# Interface changes in a minibinder against a YhaV-PrlF antitoxin

The target is the antitoxin and DNA-binding transcriptional regulator of a YhaV-PrlF toxin-antitoxin module from Actinomycetes, or possibly one domain of it.

Target sequence: MTFRAVLQLDGATATGIVVPPEVVEALGGGGRIPVRATVAGVEYPSTIAMRAGQAKLPVSADIRTRAGIAAGDDVEVDLVRDDQPRTVEVPEDLAAALAAVPGSRERFDALSVSNRKRHVLAVEGAKAAETRARRVAKVLEELAG

Starting minibinder, 87 residues: SEEEKEEEELIKLAEKVLEEFAEKYKEELKGLPKEEAEEKFIEIWIKYVRKKLSPEERRKLGKALQLYINKKKPDNLFEAYLKIANR

Modelled complex:
């Protein structure tokens, strides 16, 4: 579903896009709609939620910075319902390491799907067992920081 | 392959724009507390790219930055900037 919208200020520093009712309906409706969004050429996973009686798509500061857009801009938006589970399979060695350090699994689970997948792919991409172990340790280091 | 070549060209574009930005603005951001530097980076970066690039060029840059981040693995664009500015 492609449409144009104005990037709106949502409070002091947050921005978002009001999703037209016809687009919400085409995406299957509901109070929370998981989507893969493309805003001004930048693709990211997100969730459309009802706020103040309107369906809103959040656009974070990182997304604005990458897209080079600001509140007030008229932008092209494409939304696809993302019906796939927002889970990332965590390999057993990374899962065990996360469980062994208090709070680390929670901090990992708080990451975006993209960042969780990035860490998993880095661990799984290691060919040598020693390299894989170092990459697992690196994930824990980055979460502690 | 042609896709791999295109992706490498986009990664080089992202790096070039970050380098040009750093040359121009790193002294203005240097010495600030990290949180303040990040807020100022976001403001200056958006103004910089909107001044220099058309909307279509910014969309291409957005794709380029995504590929760059995926390859170099900074936590976000500000961290990518810091790595280049601190060379």

The starting site centres on the end of a target helix, at Arg64, Thr65 and Arg66, and the following loop at Gly68, with Ala40, Gly41 and Asp73 nearby. Binder helices 2, 3 and 4 face this surface. All structures and binding outcomes here are computed rather than measured. Each trial modifies the best design so far, called the parent.

## 1. Ile46Glu

In binder helix 2, Ile46 rests against target Arg64 and Thr65. Changing it to glutamate decreases predicted affinity, and no reliable bound model emerges. Despite the nearby arginine, this spot probably suits a nonpolar side chain better than a carboxylate, which is costly to remove from water.

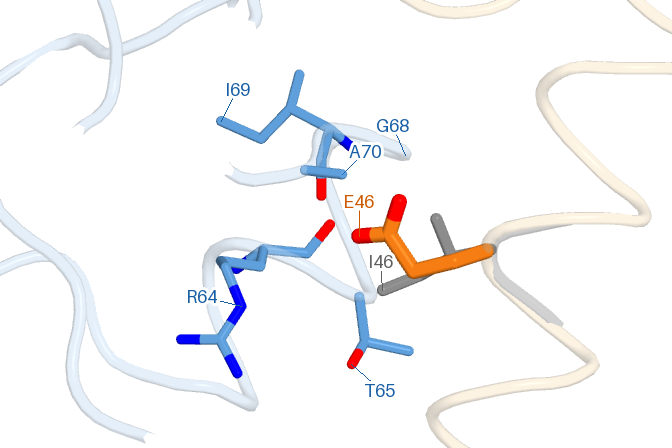
Ile46Glu overlaid on the parent's pose, with the old side chain gray, the new one orange and target residues, including Arg64 and Thr65, blue. In every panel, a dashed line is a polar contact in that particular model; the text counts only contacts that most of the models share.

## 2. Ile69Ala

Ile69, in binder helix 3, lies against target Arg66. With alanine here, predicted affinity decreases and the pose is uncertain. A lone methyl group likely cannot cover the arginine's aliphatic stem as isoleucine does.

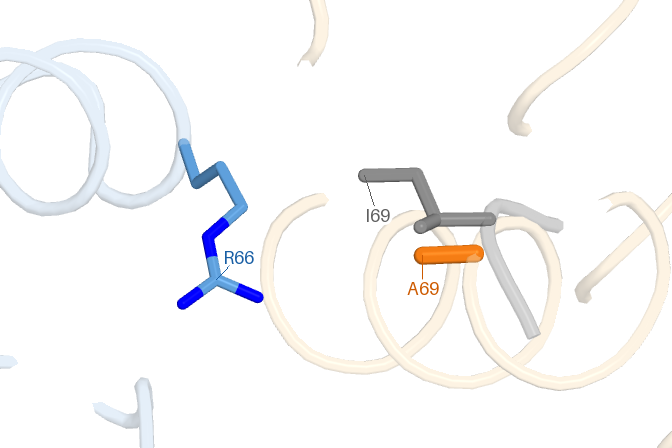
Ile69Ala overlaid on the parent's pose beside target Arg66.

## 3. Arg50Ser and Arg59Gln

Binder Arg50, in helix 2, touches target Gly68 and forms a salt bridge with Asp73, while binder Arg59, in helix 3, meets target Ala40 and Gly41. Replacing both lowers predicted affinity. The variant cannot be placed reliably; loss of the salt bridge is a plausible cause, but the two effects cannot be separated.

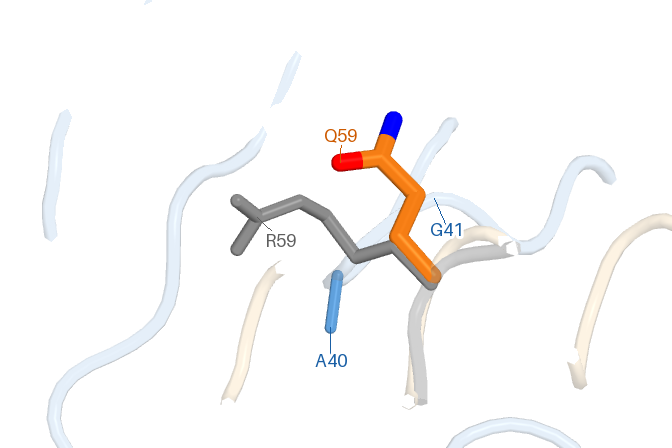
Arg59Gln superimposed on the parent near target Ala40 and Gly41.

## 4. Arg58Lys

From binder helix 3, Arg58 contacts target Gly68 and hydrogen-bonds to its backbone. Predicted affinity decreases with lysine, whose contacts remain uncertain. Because the charge is preserved, arginine's reach or hydrogen-bonding geometry may be what matters.

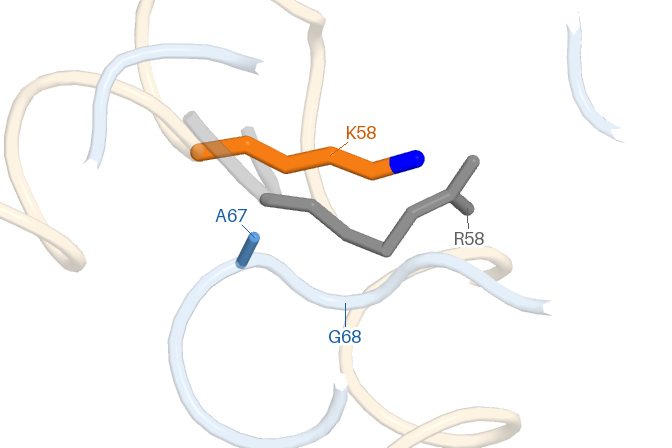
Arg58Lys beside target Ala67 and Gly68.

## 5. Arg58Leu

The same binder arginine, bonded to target Gly68, now becomes leucine. The result is a decrease in predicted affinity, without a dependable pose. Leucine's side chain cannot donate a hydrogen bond, and both replacements suggest a preference for the long guanidinium-bearing side chain.

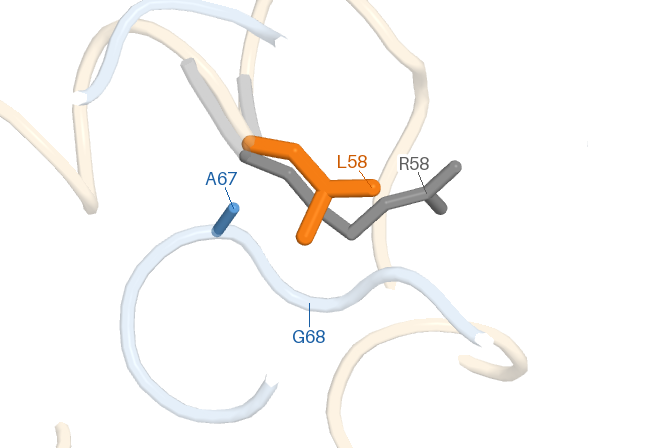
Arg58Leu overlaid on the parent's pose at target Ala67 and Gly68.

## 6. Trp45Gln and Leu77Gln

Trp45, in binder helix 2, sits against target Thr65 and hydrogen-bonds to its backbone. Leu77, in binder helix 4, contacts target Thr65 and Arg66. Glutamine at both positions decreases predicted affinity and leaves the binding mode unclear. Together the changes probably strip nonpolar cover from Thr65.

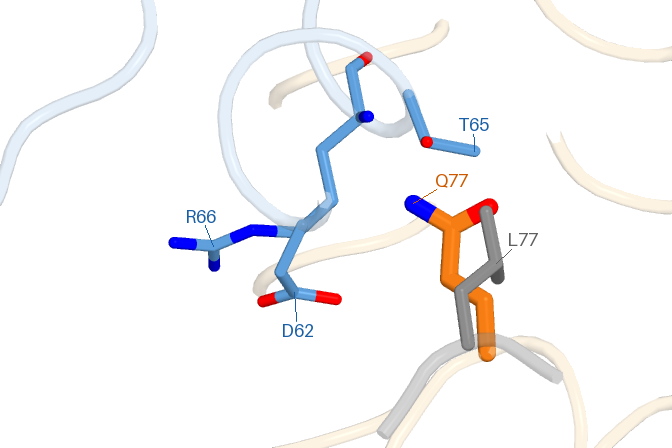
Leu77Gln superimposed on the parent near target Asp62, Thr65 and Arg66.

## 7. Asp75Ser and Asn76Phe

Both positions lie in the binder loop before helix 4, where Asp75 has no persistent target contact and Asn76 only grazes target Asp62. Predicted affinity is essentially unchanged, and the parent is retained. The variant's pose is too uncertain for contacts to explain this tolerance.

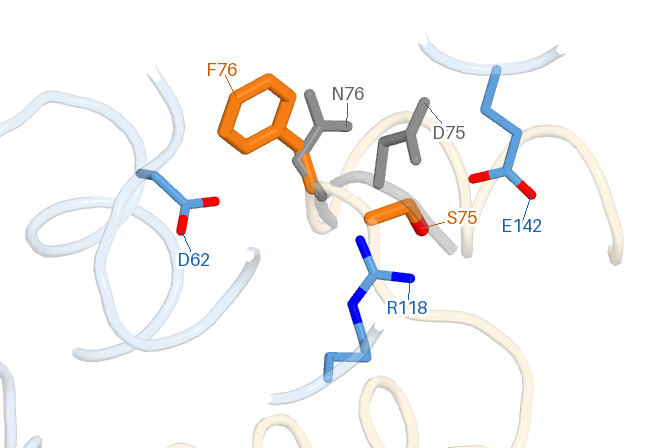
Asp75Ser and Asn76Phe overlaid on the parent's pose, with target Asp62, Arg118 and Glu142.

## 8. Ile42Val

Ile42, in binder helix 2, makes marginal contact with target Ala61 and Thr65. Shortening it to valine increases predicted affinity, and this variant becomes the parent. Val42 settles against both residues, suggesting that the smaller branched side chain fits the target helix more closely.

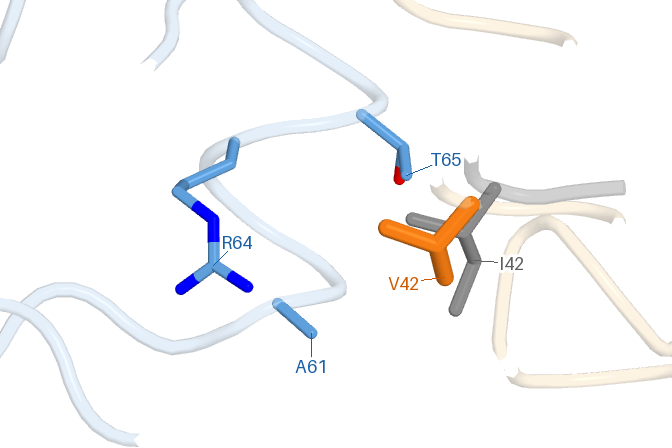
Ile42Val facing target Ala61, Arg64 and Thr65.

## 9. Leu77Arg

In the new parent, binder Leu77 touches target Thr65, and its backbone hydrogen-bonds to target Asp62. Predicted affinity falls when it becomes arginine. No trustworthy pose is available, but any attraction to Asp62 apparently fails to make up for leucine's nonpolar fit.

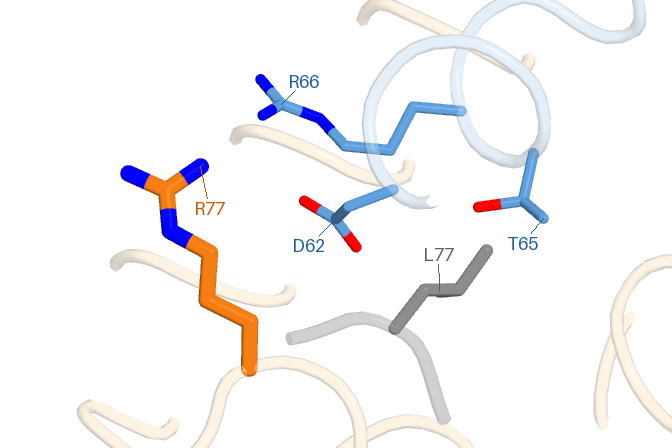
Leu77Arg superimposed on the parent beside target Asp62, Thr65 and Arg66.

## 10. Trp45Tyr and Arg50Gln

On binder helix 2, Trp45 hydrogen-bonds to the backbone of target Thr65, and Arg50 pairs with target Asp73. The double change brings a large decrease in predicted affinity, with no well-defined complex. Tyrosine may misplace the hydrogen-bond donor, and neutral glutamine cannot form a salt bridge, though the share of each is unknown.

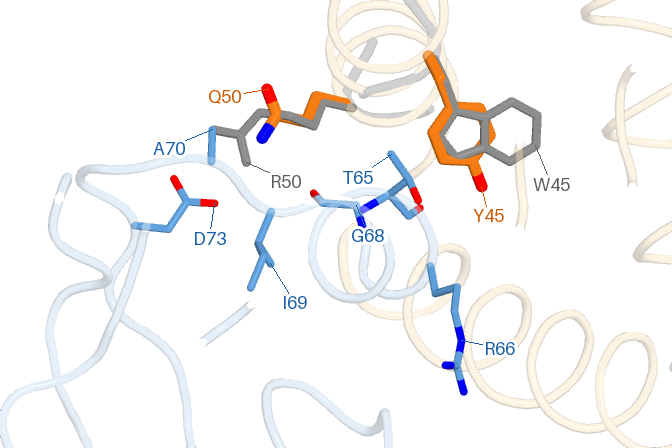
Trp45Tyr and Arg50Gln overlaid on the parent's pose near target Thr65, Gly68 and Asp73.

## 11. Ile46Glu and Leu65Lys

Binder Ile46 contacts target Arg64 and Thr65, while Leu65, in binder helix 3, leans on target Arg66. With both charged, predicted affinity decreases sharply and the new contacts are unresolved. Ile46Glu was already unfavorable alone, and lysine may add repulsion from Arg66, but the different parents prevent a clean comparison.

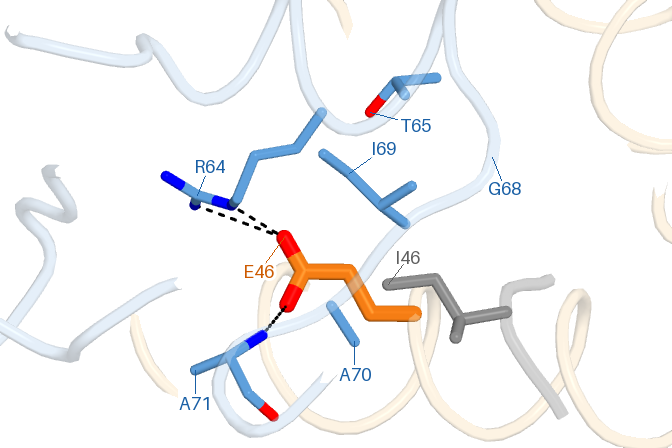
Ile46Glu with target Arg64, Thr65 and the stretch from Gly68 to Ala71.

## 12. Leu77Gln

Binder Leu77, which lies against target Thr65 and bonds through its backbone to Asp62, changes to glutamine on its own. This decreases predicted affinity and yields no reliable pose. Neutral and charged polar replacements both fare poorly, pointing to a need for hydrophobic contact here.

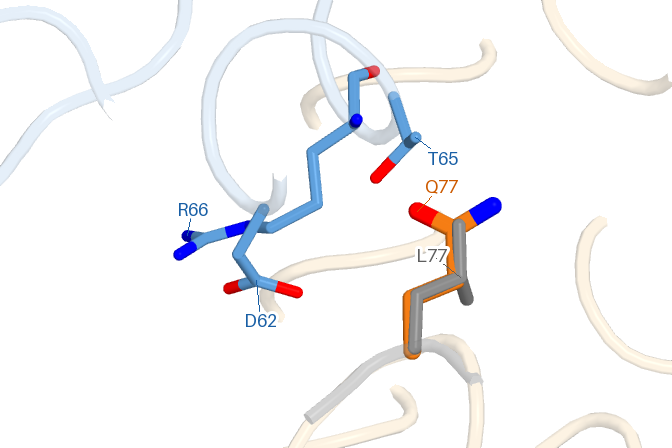
Leu77Gln overlaid on the parent's pose at target Asp62, Thr65 and Arg66.

## 13. Glu38Lys and Arg50Ser

In binder helix 2, Glu38 makes no lasting target contact, whereas Arg50 bridges to target Asp73. A large decrease in predicted affinity follows, and the pose is uncertain. Every variant lacking Arg50 has lost ground, which implicates the salt bridge. However, Arg50 never changes alone, and the charge reversal at position 38 could contribute.

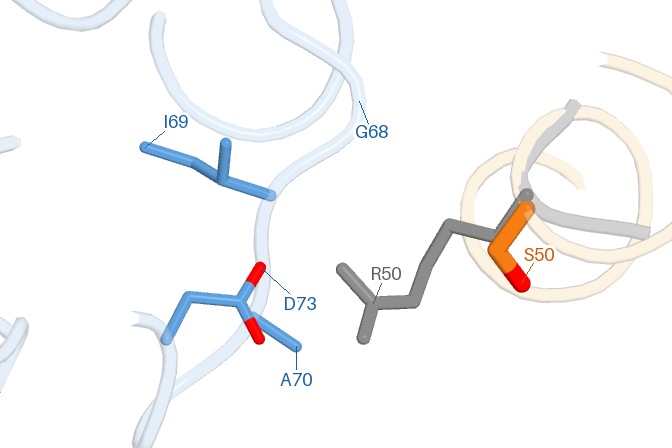
Arg50Ser superimposed on the parent near target Gly68 and Asp73.

## 14. Gln66Asn and Lys73Glu

Gln66, in binder helix 3, brushes target Val42, Glu43 and Arg66. Lys73, in the following binder loop, has no consistent partner on the target. Predicted affinity increases greatly, and both changes are carried forward.

Binder Asn66 hydrogen-bonds to target Arg66 and the backbone of Glu43. Binder Glu73 reaches a second target patch, contacting Ala126, Lys127 and Thr131. It hydrogen-bonds to Thr131 and the backbones of Lys127 and Ala128, while its own backbone bonds to target Arg134. The shorter amide seems better positioned, and a carboxylate suits exposed backbone NH groups in a basic region. Either change, or both, could account for the gain.

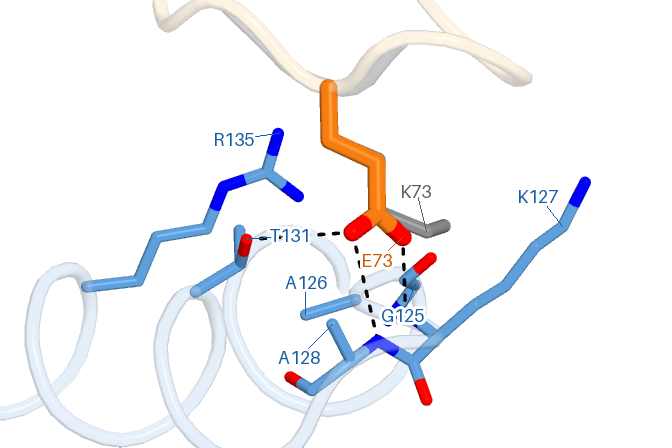
Lys73Glu near target Ala126, Lys127, Ala128 and Thr131, with the earlier binder overlaid on the variant's pose.

## 15. Leu53Phe and Asn70Tyr

Leu53, in the loop after binder helix 2, has no regular target contact, and Asn70, in binder helix 3, only skims target Lys127. The two aromatic replacements increase predicted affinity, giving a new parent. Binder Tyr70 lies against target Arg118 and Ala122, while Phe53 still lacks a stable target contact. The tyrosine ring's broad surface is a plausible cause, although an effect of Phe53 within the binder cannot be excluded.

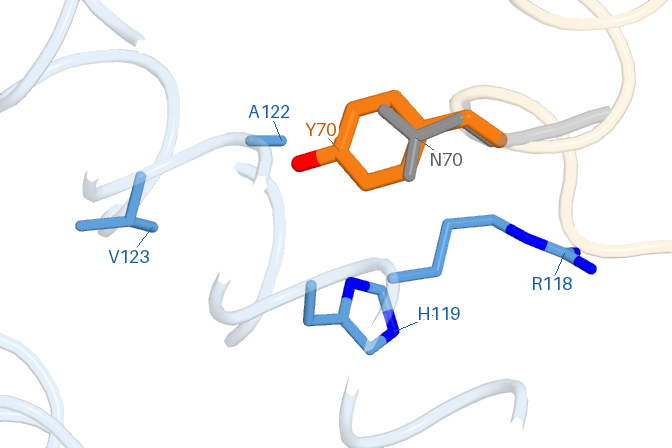
Asn70Tyr near target Arg118 and Ala122, with the earlier binder overlaid on the variant's pose.

## 16. Trp45Gln and Asn76Lys

Binder Trp45 still covers target Thr65 and bonds to its backbone, and binder Asn76 now rests on target Asp62. Changing both decreases predicted affinity, so the parent stays. Gln45 keeps contact with Thr65 but loses the hydrogen bond, and Lys76 touches Asp62 without a salt bridge. All Trp45 replacements are consistent with a need for the indole's size and donor position, though none is tested alone.

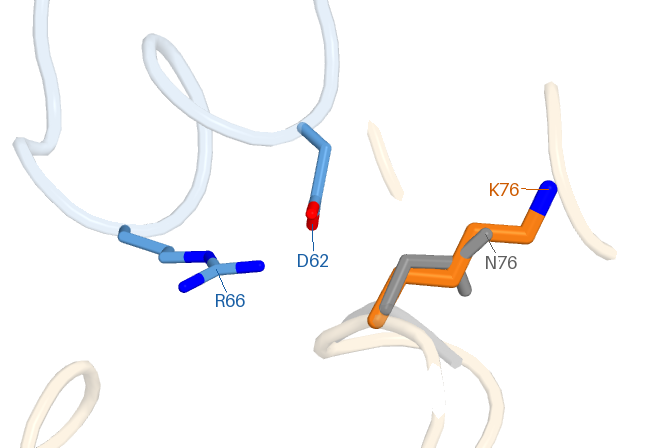
Asn76Lys beside target Asp62 and Arg66.

## Final design and target preferences

The best design comes from trial 15 and carries Ile42Val, Leu53Phe, Gln66Asn, Asn70Tyr and Lys73Glu. Its predicted affinity is far above that of the starting design, and its interface is modelled with confidence.

Final sequence: SEEEKEEEELIKLAEKVLEEFAEKYKEELKGLPKEEAEEKFVEIWIKYVRKKFSPEERRKLGKALNLYIYKKEPDNLFEAYLKIANR

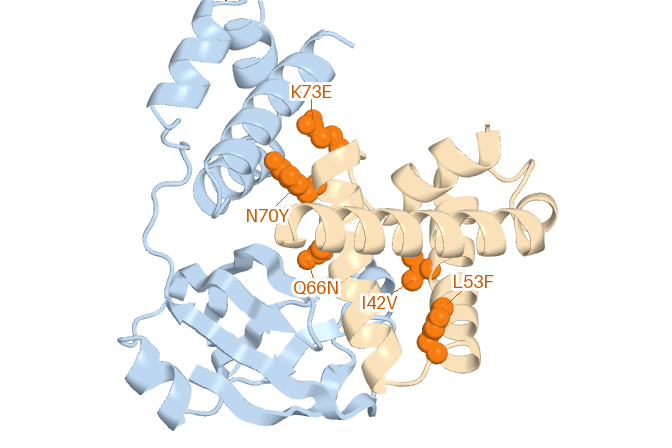
The final complex, with the target pale blue, the binder pale orange and side chains that differ from the start as orange spheres.

The predictions favor nonpolar cover over the target helix from Ala61 to Arg66. Binder Val42, Trp45, Ile46 and Leu77 surround target Thr65, with the tryptophan adding a hydrogen bond, while binder Leu65 and Ile69 meet target Arg66. Around this core, they favor arginine at binder position 50 for target Asp73, arginine at 58 for target Gly68, and a short amide at 66 for target Glu43 and Arg66.

At the second patch, the favored design places aromatic Tyr70 against target Arg118 and Ala122, and binder Glu4 and Glu7 form salt bridges with target Arg134 and Arg135. The role of binder Glu73 is less certain: in the final model it lacks its earlier hydrogen bonds and sits near the like-charged target Glu142.

The predictions argue against charged or polar replacements in the nonpolar core, trimming binder Ile69 to alanine, and exchanging Arg58 even for lysine. On the evidence of paired changes, they also favor leaving binder Trp45 and Arg50 in place.